An HD-domain protein from Cellulosilyticum and a two-helix minibinder

The target is a metal-dependent phosphohydrolase HD subdomain protein from Cellulosilyticum, and the sequence used here may be only one domain of it. HD domains are named for the conserved histidine and aspartate residues that help hold their catalytic metal.

Target sequence: MVYRIKQFVWAMVAKMSIEEKEFVNHYLSEKEKELFYKLRVYEQKHSLRVANALKKRAGKDQQVEYIRLGLLHDIGKSEYPLNPIEKSIIVVLDHLTKGKIQKMSHLKMVKCYYYHGNISYNLLSEAGDYNLLFLEAIKDHHSAKETSNSLLKALKECDDLS

The site lies mostly on helices. One part runs from Ile5 to Val13 near the start of the chain and includes Lys6, Phe8, Val9 and Met12. The other runs from Ile85 to Lys103 and includes Ile89, Val92, Leu93, Leu96, Thr97 and Lys100, with Met104 and Leu107 in loops just beyond. It is a largely greasy surface with lysines at its edges. The binder is a minibinder of 71 residues whose helix 1 and helix 2 both face the target.

Starting binder: SEEEERRREEREIEREFMRVARRFHRLLQQKERNEKHGHHHDQEEIQRKMEAALRQMQSLIRRLVALALQQ

This is the structural model for those sequences.
């Protein structure tokens, strides 16, 4: 827990390299890039790590979809952006309160931490036409619910590792 | 050494952060008990204390960032 806070603090100084930006720009449409780059840089870096992990799991014909899943899964965090300090606080409070902090629904950190999956789903649904399993994976990636959706299974595993 | 002093200060800040976070949790529990039992008189004061604890936690994290940037 304490070392996780330290890692979030270091992430505040992270920057996207030219190579990382080129990777993102290659796989996302113009509208999707608008949504992605509204994320804080450390969230962009997280999404990139998840996309690369998903790429490694994908069959050759699935790589584009898996990469895009990783890049887009957290775009809802742009509606209530948290800096790494705020993220560290809500992570600790979620653990200590066993999720009861979510009752303070007026707090930006609560809205972002608990509801970004639904927000991501809504943003993408408005931005374009997506496969329903793709949207389901993004909406539910923090749910404990069991699923037969292979995109959701892969996203959960790669997001947890990242 | 300077690195040892820095690590010691980091651990002290982390301990203080956890102490304040546990205080926040106890205040949340008290707020819930008061709501459950209809004791609404103190809820605004508890809420103010919770928000002060959040500000204190933010200050402690900012200090930790400052130490990390000295490296």
């Amino acid at each position: 827990m304490v070392y996780r806070i330290k890692q979030f603090v270091w992430a505040m100084v992270a920057k996207m390299s030219i190579e990382e930006k080129e990777f993102v720009n290659h796989y996302l449409s113009e509208k999707e890039k608008e949504l992605f780059y509204k994320l804080r840089v450390y969230e962009q870096k997280h999404s990139l790590r998840v996309a690369n992990a998903l790429k490694k799991r994908a069959g050759k014909d699935q790589q584009v979809e898996y990469i895009r899943l990783g890049l887009l899964h957290d775009i809802g965090k742009s509606e209530y952006p948290l800096n790494p300090i705020e993220k560290s606080i809500i992570v600790v409070l979620d653990h200590l309160t066993k999720g009861k902090i979510q009752k303070m629904s007026h707090l930006k950190m609560v809205k972002c931490y608990y509801y970004h999956g639904n927000i991501s789903y809504n943003l993408l649904s408005e931005a374009g036409d997506y496969n329903l399993l793709f949207l389901e994976a993004i909406k539910d990636h923090h749910s404990a619910k069991e699923t037969s959706n292979s995109l959701l299974k892969a996203l959960k595993e790669c997001d947890d590792l990242s | 050494s300077e690195e040892e002093e820095r690590r010691r200060e980091e651990r002290e800040i982390e301990r203080e952060f956890m102490r304040v976070a546990r205080r926040f949790h106890r205040l949340l529990q008290q707020k819930e008990r008061n709501e459950k039992h209809g004791h609404h008189h103190d809820q605004e004061e508890i809420q103010r204390k919770m928000e002060a604890a959040l500000r204190q936690m933010q200050s402690l994290i900012r200090r930790l960032v400052a130490l990390a940037l000295q490296q």

All structures and effects described here were computed, not measured: each effect rests on how a structure prediction model scored the interface.

The first mutant carried one change in helix 1, H25P. It was a far better predicted binder than the starting design and became the template. With His25 the model had settled on no confident pose, so there were no old contacts to compare. With Pro25 a pose appeared, and the proline lay against the target's Leu96 and Thr97. A compact, uncharged side chain probably suits that spot better than histidine, though the contacts alone do not explain so large an effect.

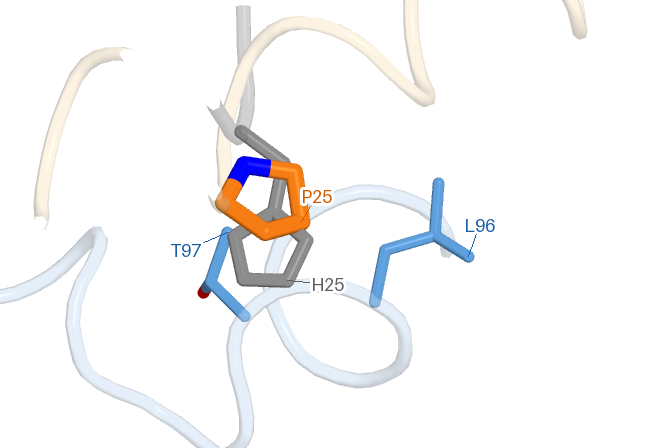
Close-up of H25P, with the old side chain in gray, the new one in orange and target residues Leu96 and Thr97 in blue; the old binder is laid onto the new pose. Only one of the repeated predictions is pictured each time, with dashes for its possible hydrogen bonds; the description keeps to bonds found in a majority of the models.

The next mutant combined four changes: P25N in helix 1, and E51Y, I61L and A68E in helix 2. Together they were predicted to be very helpful, and all four entered the template. Asn25 kept its contact with Thr97 and its side chain gained a hydrogen bond to the backbone of Leu96. Glu51 had made little contact with the target's His106, whereas Tyr51 hydrogen-bonded to it and also lay against Leu107. Leu61 kept the contacts of Ile61 with Ile85 and Ile89 and added Ile5. Ala68 had touched nothing steadily, while Glu68 formed a salt bridge with Lys6. Each new contact is chemically sensible, but the changes came together, so none can be given the credit.

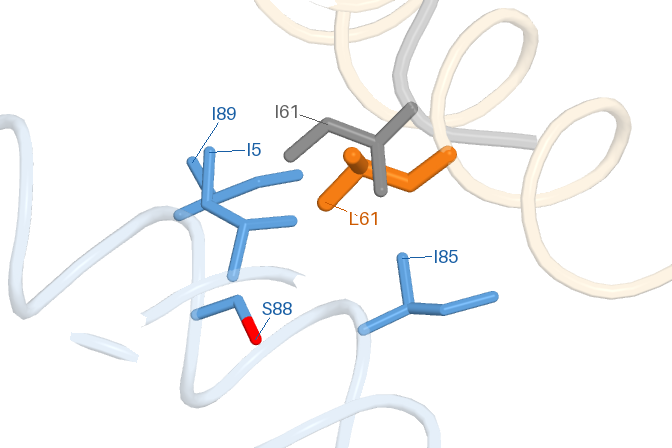
Close-up of I61L from this mutant, with target residues Ile5, Ile85, Ser88 and Ile89.

H41S, near the start of helix 2, came next. The change was predicted to be harmless, with no real gain or loss, and the template kept His41. Neither histidine nor serine had a steady contact with the target, which probably explains why the swap mattered so little. Phe17 of the binder lost its contact with Ile5 in this model, with no evident cost.

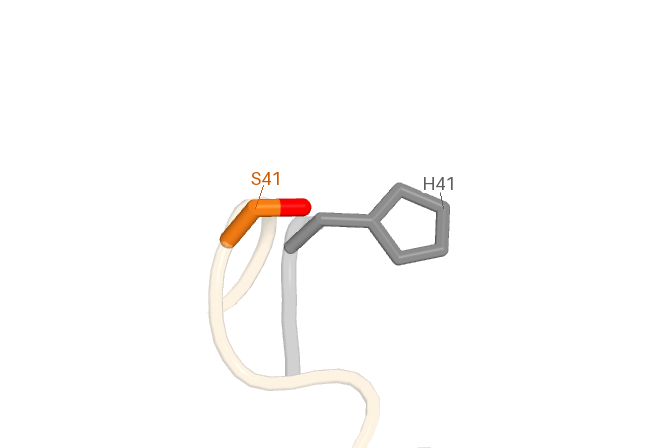
Close-up of H41S, where no target residue is close enough to be drawn.

In V65A, a valine late in helix 2 was trimmed to alanine. This mutant was predicted to bind more tightly, a plain improvement, and Ala65 joined the template. Val65 had rested on the target's Val9; Ala65 sat against Phe8 and Met12 instead. Nearby, Leu61 exchanged Ile5 for Phe8, and Leu69 picked up Val9. The likely reason is size, with the smaller side chain letting its neighbors settle differently against the same greasy surface.

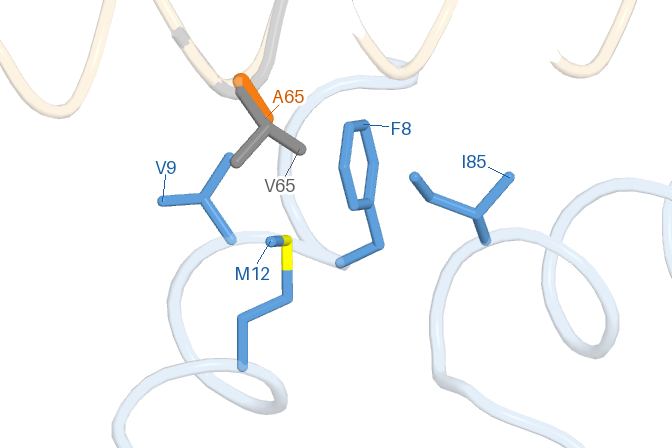
Close-up of V65A, with target residues Phe8, Val9, Met12 and Ile85.

F24N replaced a phenylalanine in helix 1 with a small polar residue. It was a far poorer predicted binder, and the template stood. Phe24 had been in contact with Leu93, Thr97, Ile101 and Met104 of the target. With Asn24 the model no longer gave a confident pose, so no new contacts can be described. Asparagine is polar and has no aromatic ring, and it presumably could not replace the greasy contact that Phe24 supplied.

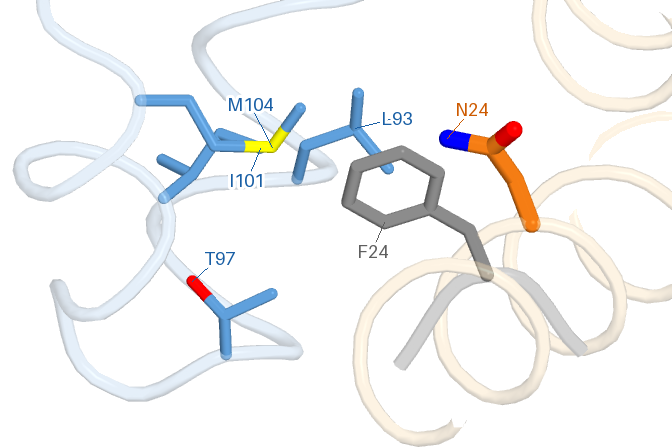
Close-up of F24N, with target residues Leu93, Thr97, Ile101 and Met104.

The following mutant returned to position 65 with A65D. It was predicted to bind much more weakly, and alanine stayed. Ala65 had touched Phe8 and Met12, while Asp65 touched only Val9. Leu61 moved from Phe8 back to Ile5, and both Glu68 and Leu69 lost Val9. A negative charge is a poor match for hydrophobic neighbors, which is the probable cause.

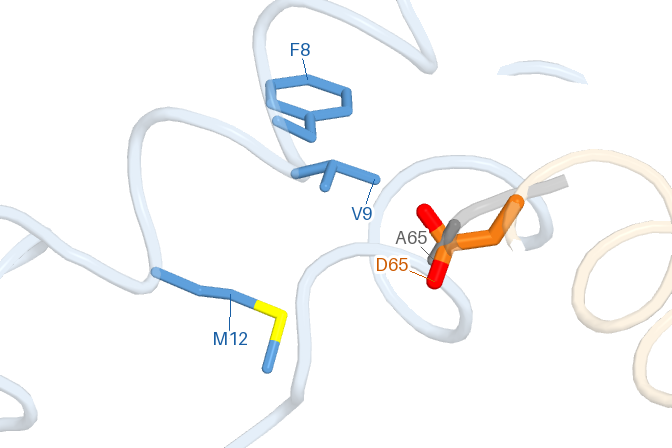
Close-up of A65D, with target residues Phe8, Val9 and Met12.

E68M tested the glutamate near the end of helix 2. The effect was predicted to be negligible, and Glu68 was retained. Glu68 had touched Lys6 and Val9 and formed a salt bridge with Lys6. Met68 gave up that salt bridge but kept both contacts, while the binder's Glu14 formed a salt bridge with Lys6 in its place. Retained contact with Lys6 and Val9 may be enough here.

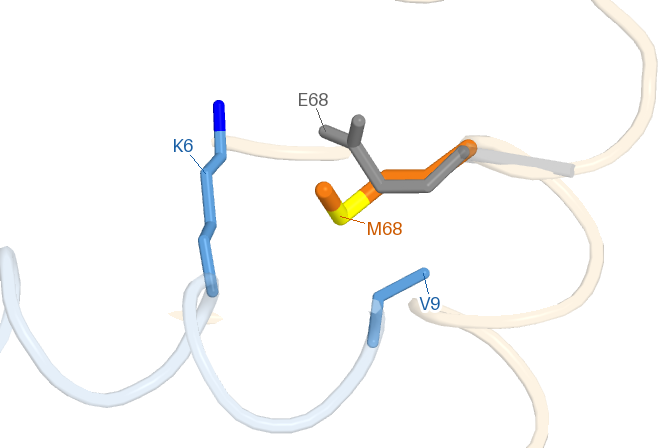
Close-up of E68M, with target residues Lys6 and Val9.

Another mutant made four changes at once: R22W, L28T and E32W in helix 1, and L64E in helix 2. The set was expected to hurt badly, and none of it was kept. Arg22 had only grazed Leu96, and Trp22 made fuller contact with it. Thr28 held on to Thr97 and Lys100, as Leu28 had. Glu32 had formed salt bridges with Lys100 and Lys103, and Trp32 merely lay against Lys103. At position 64, contact passed from Lys6 to Ile5. Elsewhere, Asn25 lost its hydrogen bond to the Leu96 backbone, Met18 lost Val92 and Leu61 lost Phe8, although Gln29 gained a hydrogen bond to Lys100. Losing negative charge beside two lysines may have contributed, but the four changes cannot be separated.

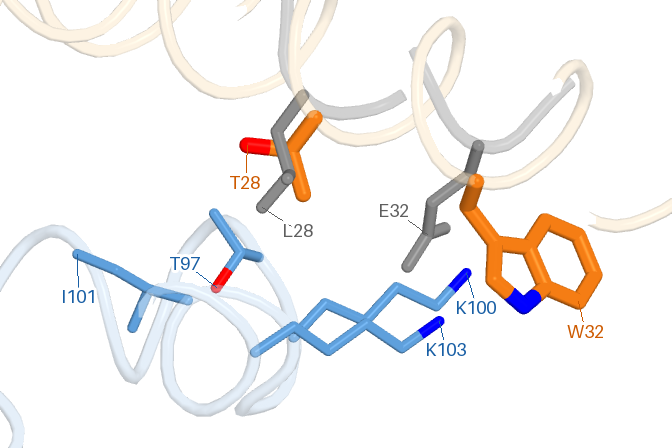
Close-up of L28T and E32W from this mutant, with target residues Thr97, Lys100, Ile101 and Lys103.

F24Y was a gentler test of position 24, since tyrosine keeps the aromatic ring and adds a hydroxyl. Even so, it was predicted to be very harmful, and Phe24 remained. Tyr24 still touched Leu93 and Ile101 but lost Thr97 and Met104. The added polar group probably sits poorly in this mostly greasy patch, which would also fit the result with asparagine.

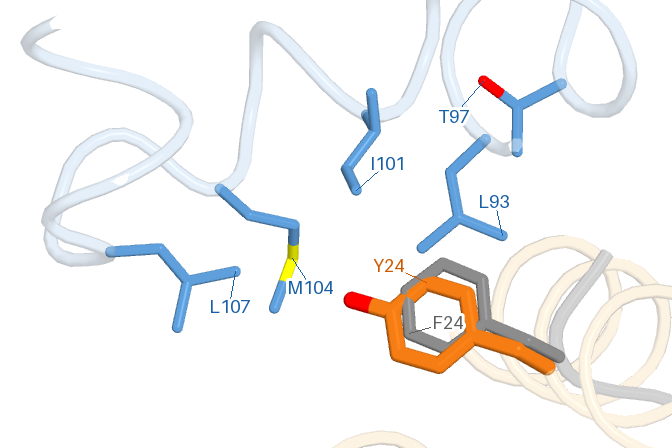
Close-up of F24Y, with target residues Leu93, Thr97, Ile101, Met104 and Leu107.

A21W put the largest side chain in place of one of the smallest, in the middle of helix 1. This mutant was a far poorer predicted binder, so Ala21 stayed. The alanine had made only light contact with Val92, Leu93 and Leu96, and with Trp21 the confident pose was lost. Tryptophan is probably too bulky for the space between helix 1 and the target at this point.

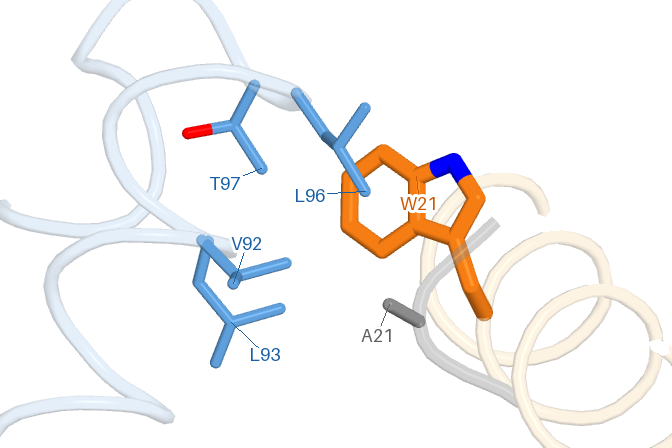
Close-up of A21W, with target residues Val92, Leu93, Leu96 and Thr97.

E14Q removed a negative charge in helix 1 while barely altering the side chain's size. It was predicted to bind more weakly, by a plain margin, and was not adopted. Glu14 had lain against Ile5, whereas Gln14 moved to Val2. Leu61 also lost Phe8, and Ala65 lost Met12. The loss of contact with Ile5 and around it may account for the drop.

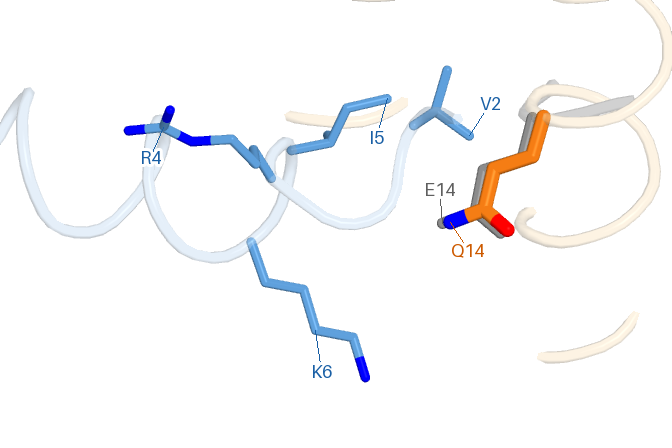
Close-up of E14Q, with target residues Val2, Arg4, Ile5 and Lys6.

L28I rearranged the carbons of a helix 1 side chain without changing their number. It was predicted to make no meaningful difference, and the template kept Leu28. Ile28 held the contacts with Thr97 and Lys100 and added Ile101. Two hydrophobic side chains of equal size are probably interchangeable here.

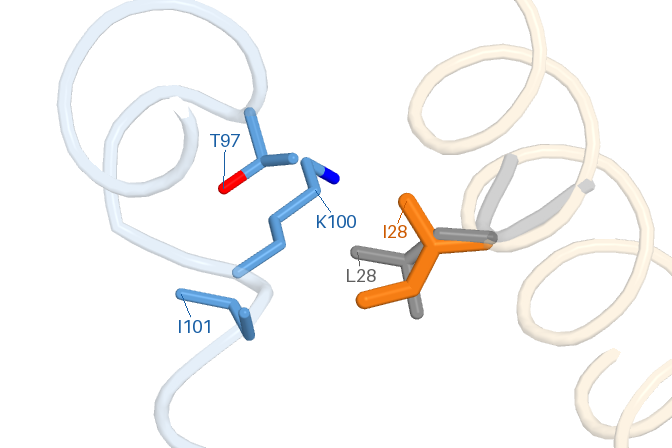
Close-up of L28I, with target residues Thr97, Lys100 and Ile101.

With E68L, position 68 was tried with another uncharged residue. The mutant was predicted to bind about as well as the template, which again kept glutamate. Leu68 lost the salt bridge to Lys6 but still touched Lys6 and Val9, just as Met68 had. This time no other salt bridge to Lys6 appeared, so the charge at position 68 seems dispensable in the model as long as those contacts remain.

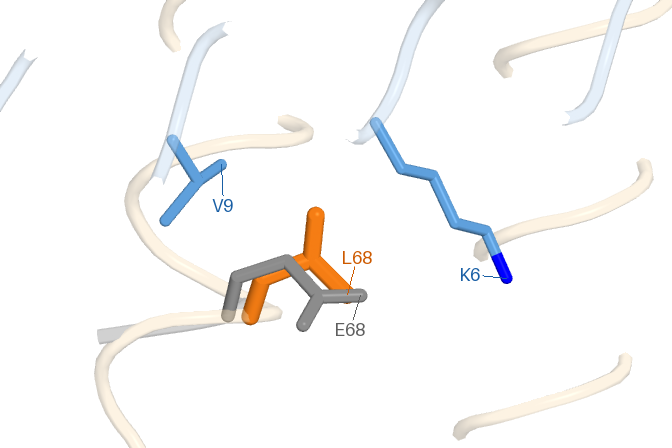
Close-up of E68L, with target residues Lys6 and Val9.

The next mutant carried L28V and E32M in helix 1, with L54I and E68D in helix 2. As a group they were predicted to be very harmful, and the template was unchanged. Val28 traded Thr97 for Met104 while keeping Lys100. Met32 still touched Lys100 and Lys103 but lost both salt bridges. Ile54 kept Leu107 and added Met109, and Asp68 kept only its contact with Lys6, losing Val9 and the salt bridge. Asn25 again lost its hydrogen bond to the Leu96 backbone. Several favorable contacts went at once, and nothing shows which loss mattered most.

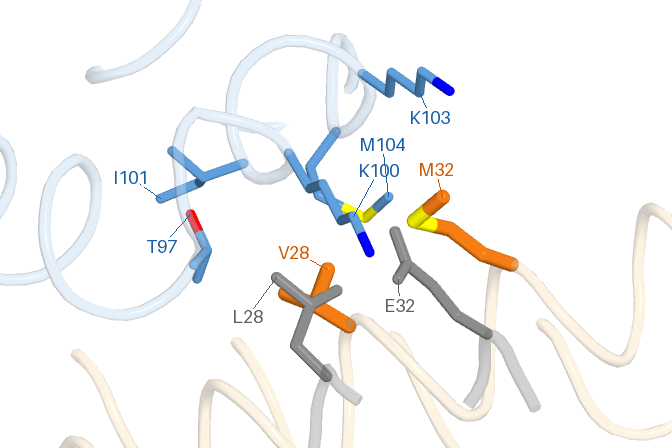
Close-up of L28V and E32M from this mutant, with target residues Thr97, Lys100, Ile101, Lys103 and Met104.

Four changes were also combined in M18V and R22M in helix 1 with M50V and M57Y in helix 2. The combination was expected to hurt severely, and it was dropped. In the template, Met18 touched Ile5, Val92 and Leu96, Met50 touched Met104, and Met57 touched Ile89 and Leu93; Arg22 only brushed Leu96. The mutant had no confident pose, so its contacts cannot be compared. Three methionines that met greasy target residues were altered together, and the damage cannot be assigned to any one of them.

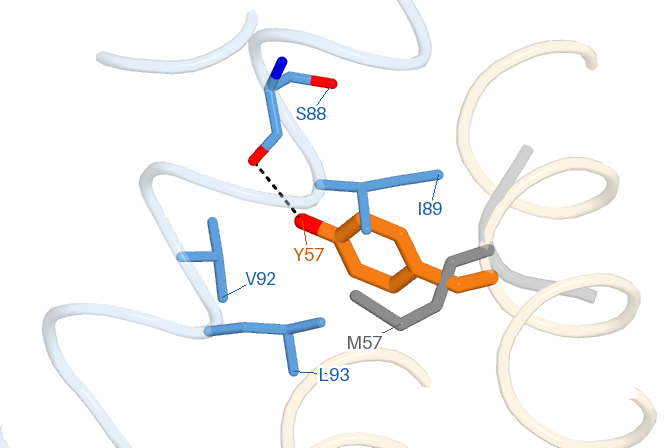
Close-up of M57Y from this mutant, with target residues Ser88, Ile89, Val92 and Leu93.

E14F and N25L in helix 1 were then joined with L61M and L64T in helix 2. The result was a far poorer predicted binder, and the template stayed in place. Phe14 left Ile5 for Met1. Leu25 kept Thr97 but could not make the side-chain hydrogen bond to the Leu96 backbone. Met61 lost Phe8, kept Ile85 and gained Met1 and Ile5, while Thr64 moved from Lys6 to Ile5. The lost hydrogen bond is one plausible contributor among several.

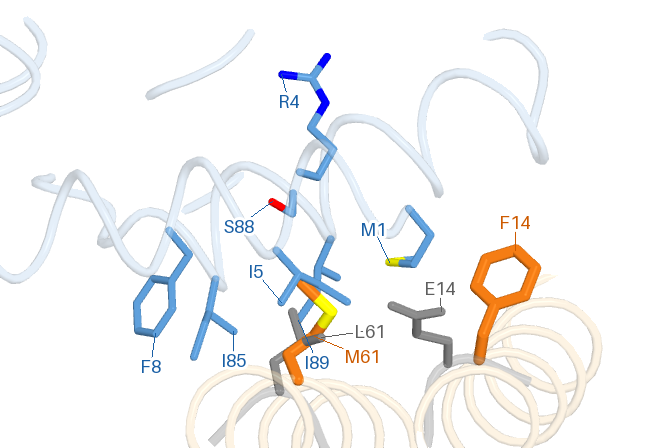
Close-up of L61M and E14F from this mutant, with target residues Met1, Arg4, Ile5, Phe8, Ile85, Ser88 and Ile89.

E14D kept the negative charge at position 14 but shortened the side chain. This, too, was predicted to be harmful, by a plain margin, and Glu14 remained. Asp14 only brushed Met1 and Val2 and no longer reached Ile5. Leu61 lost Phe8, Ala65 lost Met12 and Gln58 lost Ile85. As with glutamine, contact with Ile5 disappeared, so charge alone does not seem to be enough.

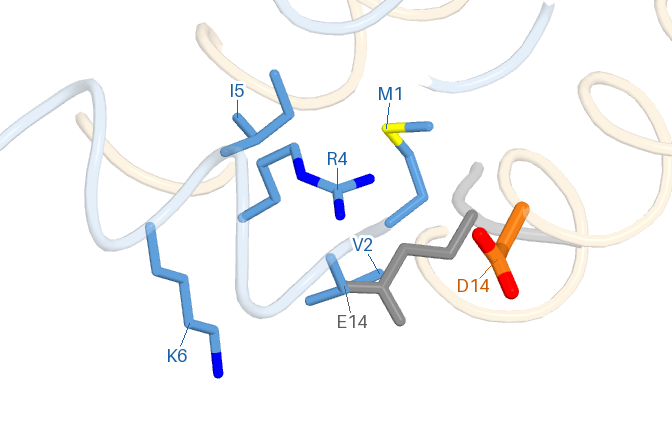
Close-up of E14D, with target residues Met1, Val2, Arg4, Ile5 and Lys6.

The best design overall was therefore the template set by V65A. It differs from the starting binder by Asn25, Tyr51, Leu61, Ala65 and Glu68, and it is predicted to bind far more tightly than that start, with a confident interface.

Final binder: SEEEERRREEREIEREFMRVARRFNRLLQQKERNEKHGHHHDQEEIQRKMYAALRQMQSLLRRLAALELQQ

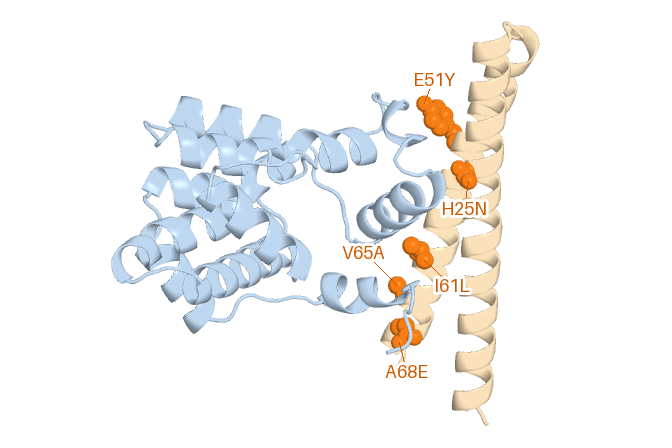
The whole final complex, with the target in pale blue, the binder in pale orange and the side chains that differ from the start shown as orange spheres.

What this target wants, as far as the predictions show, is a greasy two-helix face with a few well-placed polar groups. The clearest requirement is phenylalanine at position 24, against Leu93, Thr97, Ile101 and Met104; both polar replacements were predicted to be very costly. Position 21 should stay small, at least to the extent of avoiding tryptophan. Position 65, facing Phe8 and Met12, favors alanine over valine and strongly disfavors aspartate. Position 14 favors glutamate, whose contact with Ile5 was lost with both glutamine and aspartate.

Some positions are more forgiving. Leucine and isoleucine look equivalent at position 28, and position 68 accepts glutamate, methionine or leucine while contact with Lys6 and Val9 persists. Position 41, away from the target, offers little to gain.

Other lessons are tentative because the changes came in groups. Asn25, with its hydrogen bond to the Leu96 backbone, Tyr51 near Met104 and Leu107, and Leu61 against Phe8 and Ile85 all belong to the best design, but their separate contributions are unknown. It also seems prudent to keep Glu32 beside Lys100 and Lys103, and the methionines at 18, 50 and 57 on their hydrophobic neighbors. The predictions favor avoiding charge or added polarity in the greasy center, and bulk where helix 1 runs close to the target.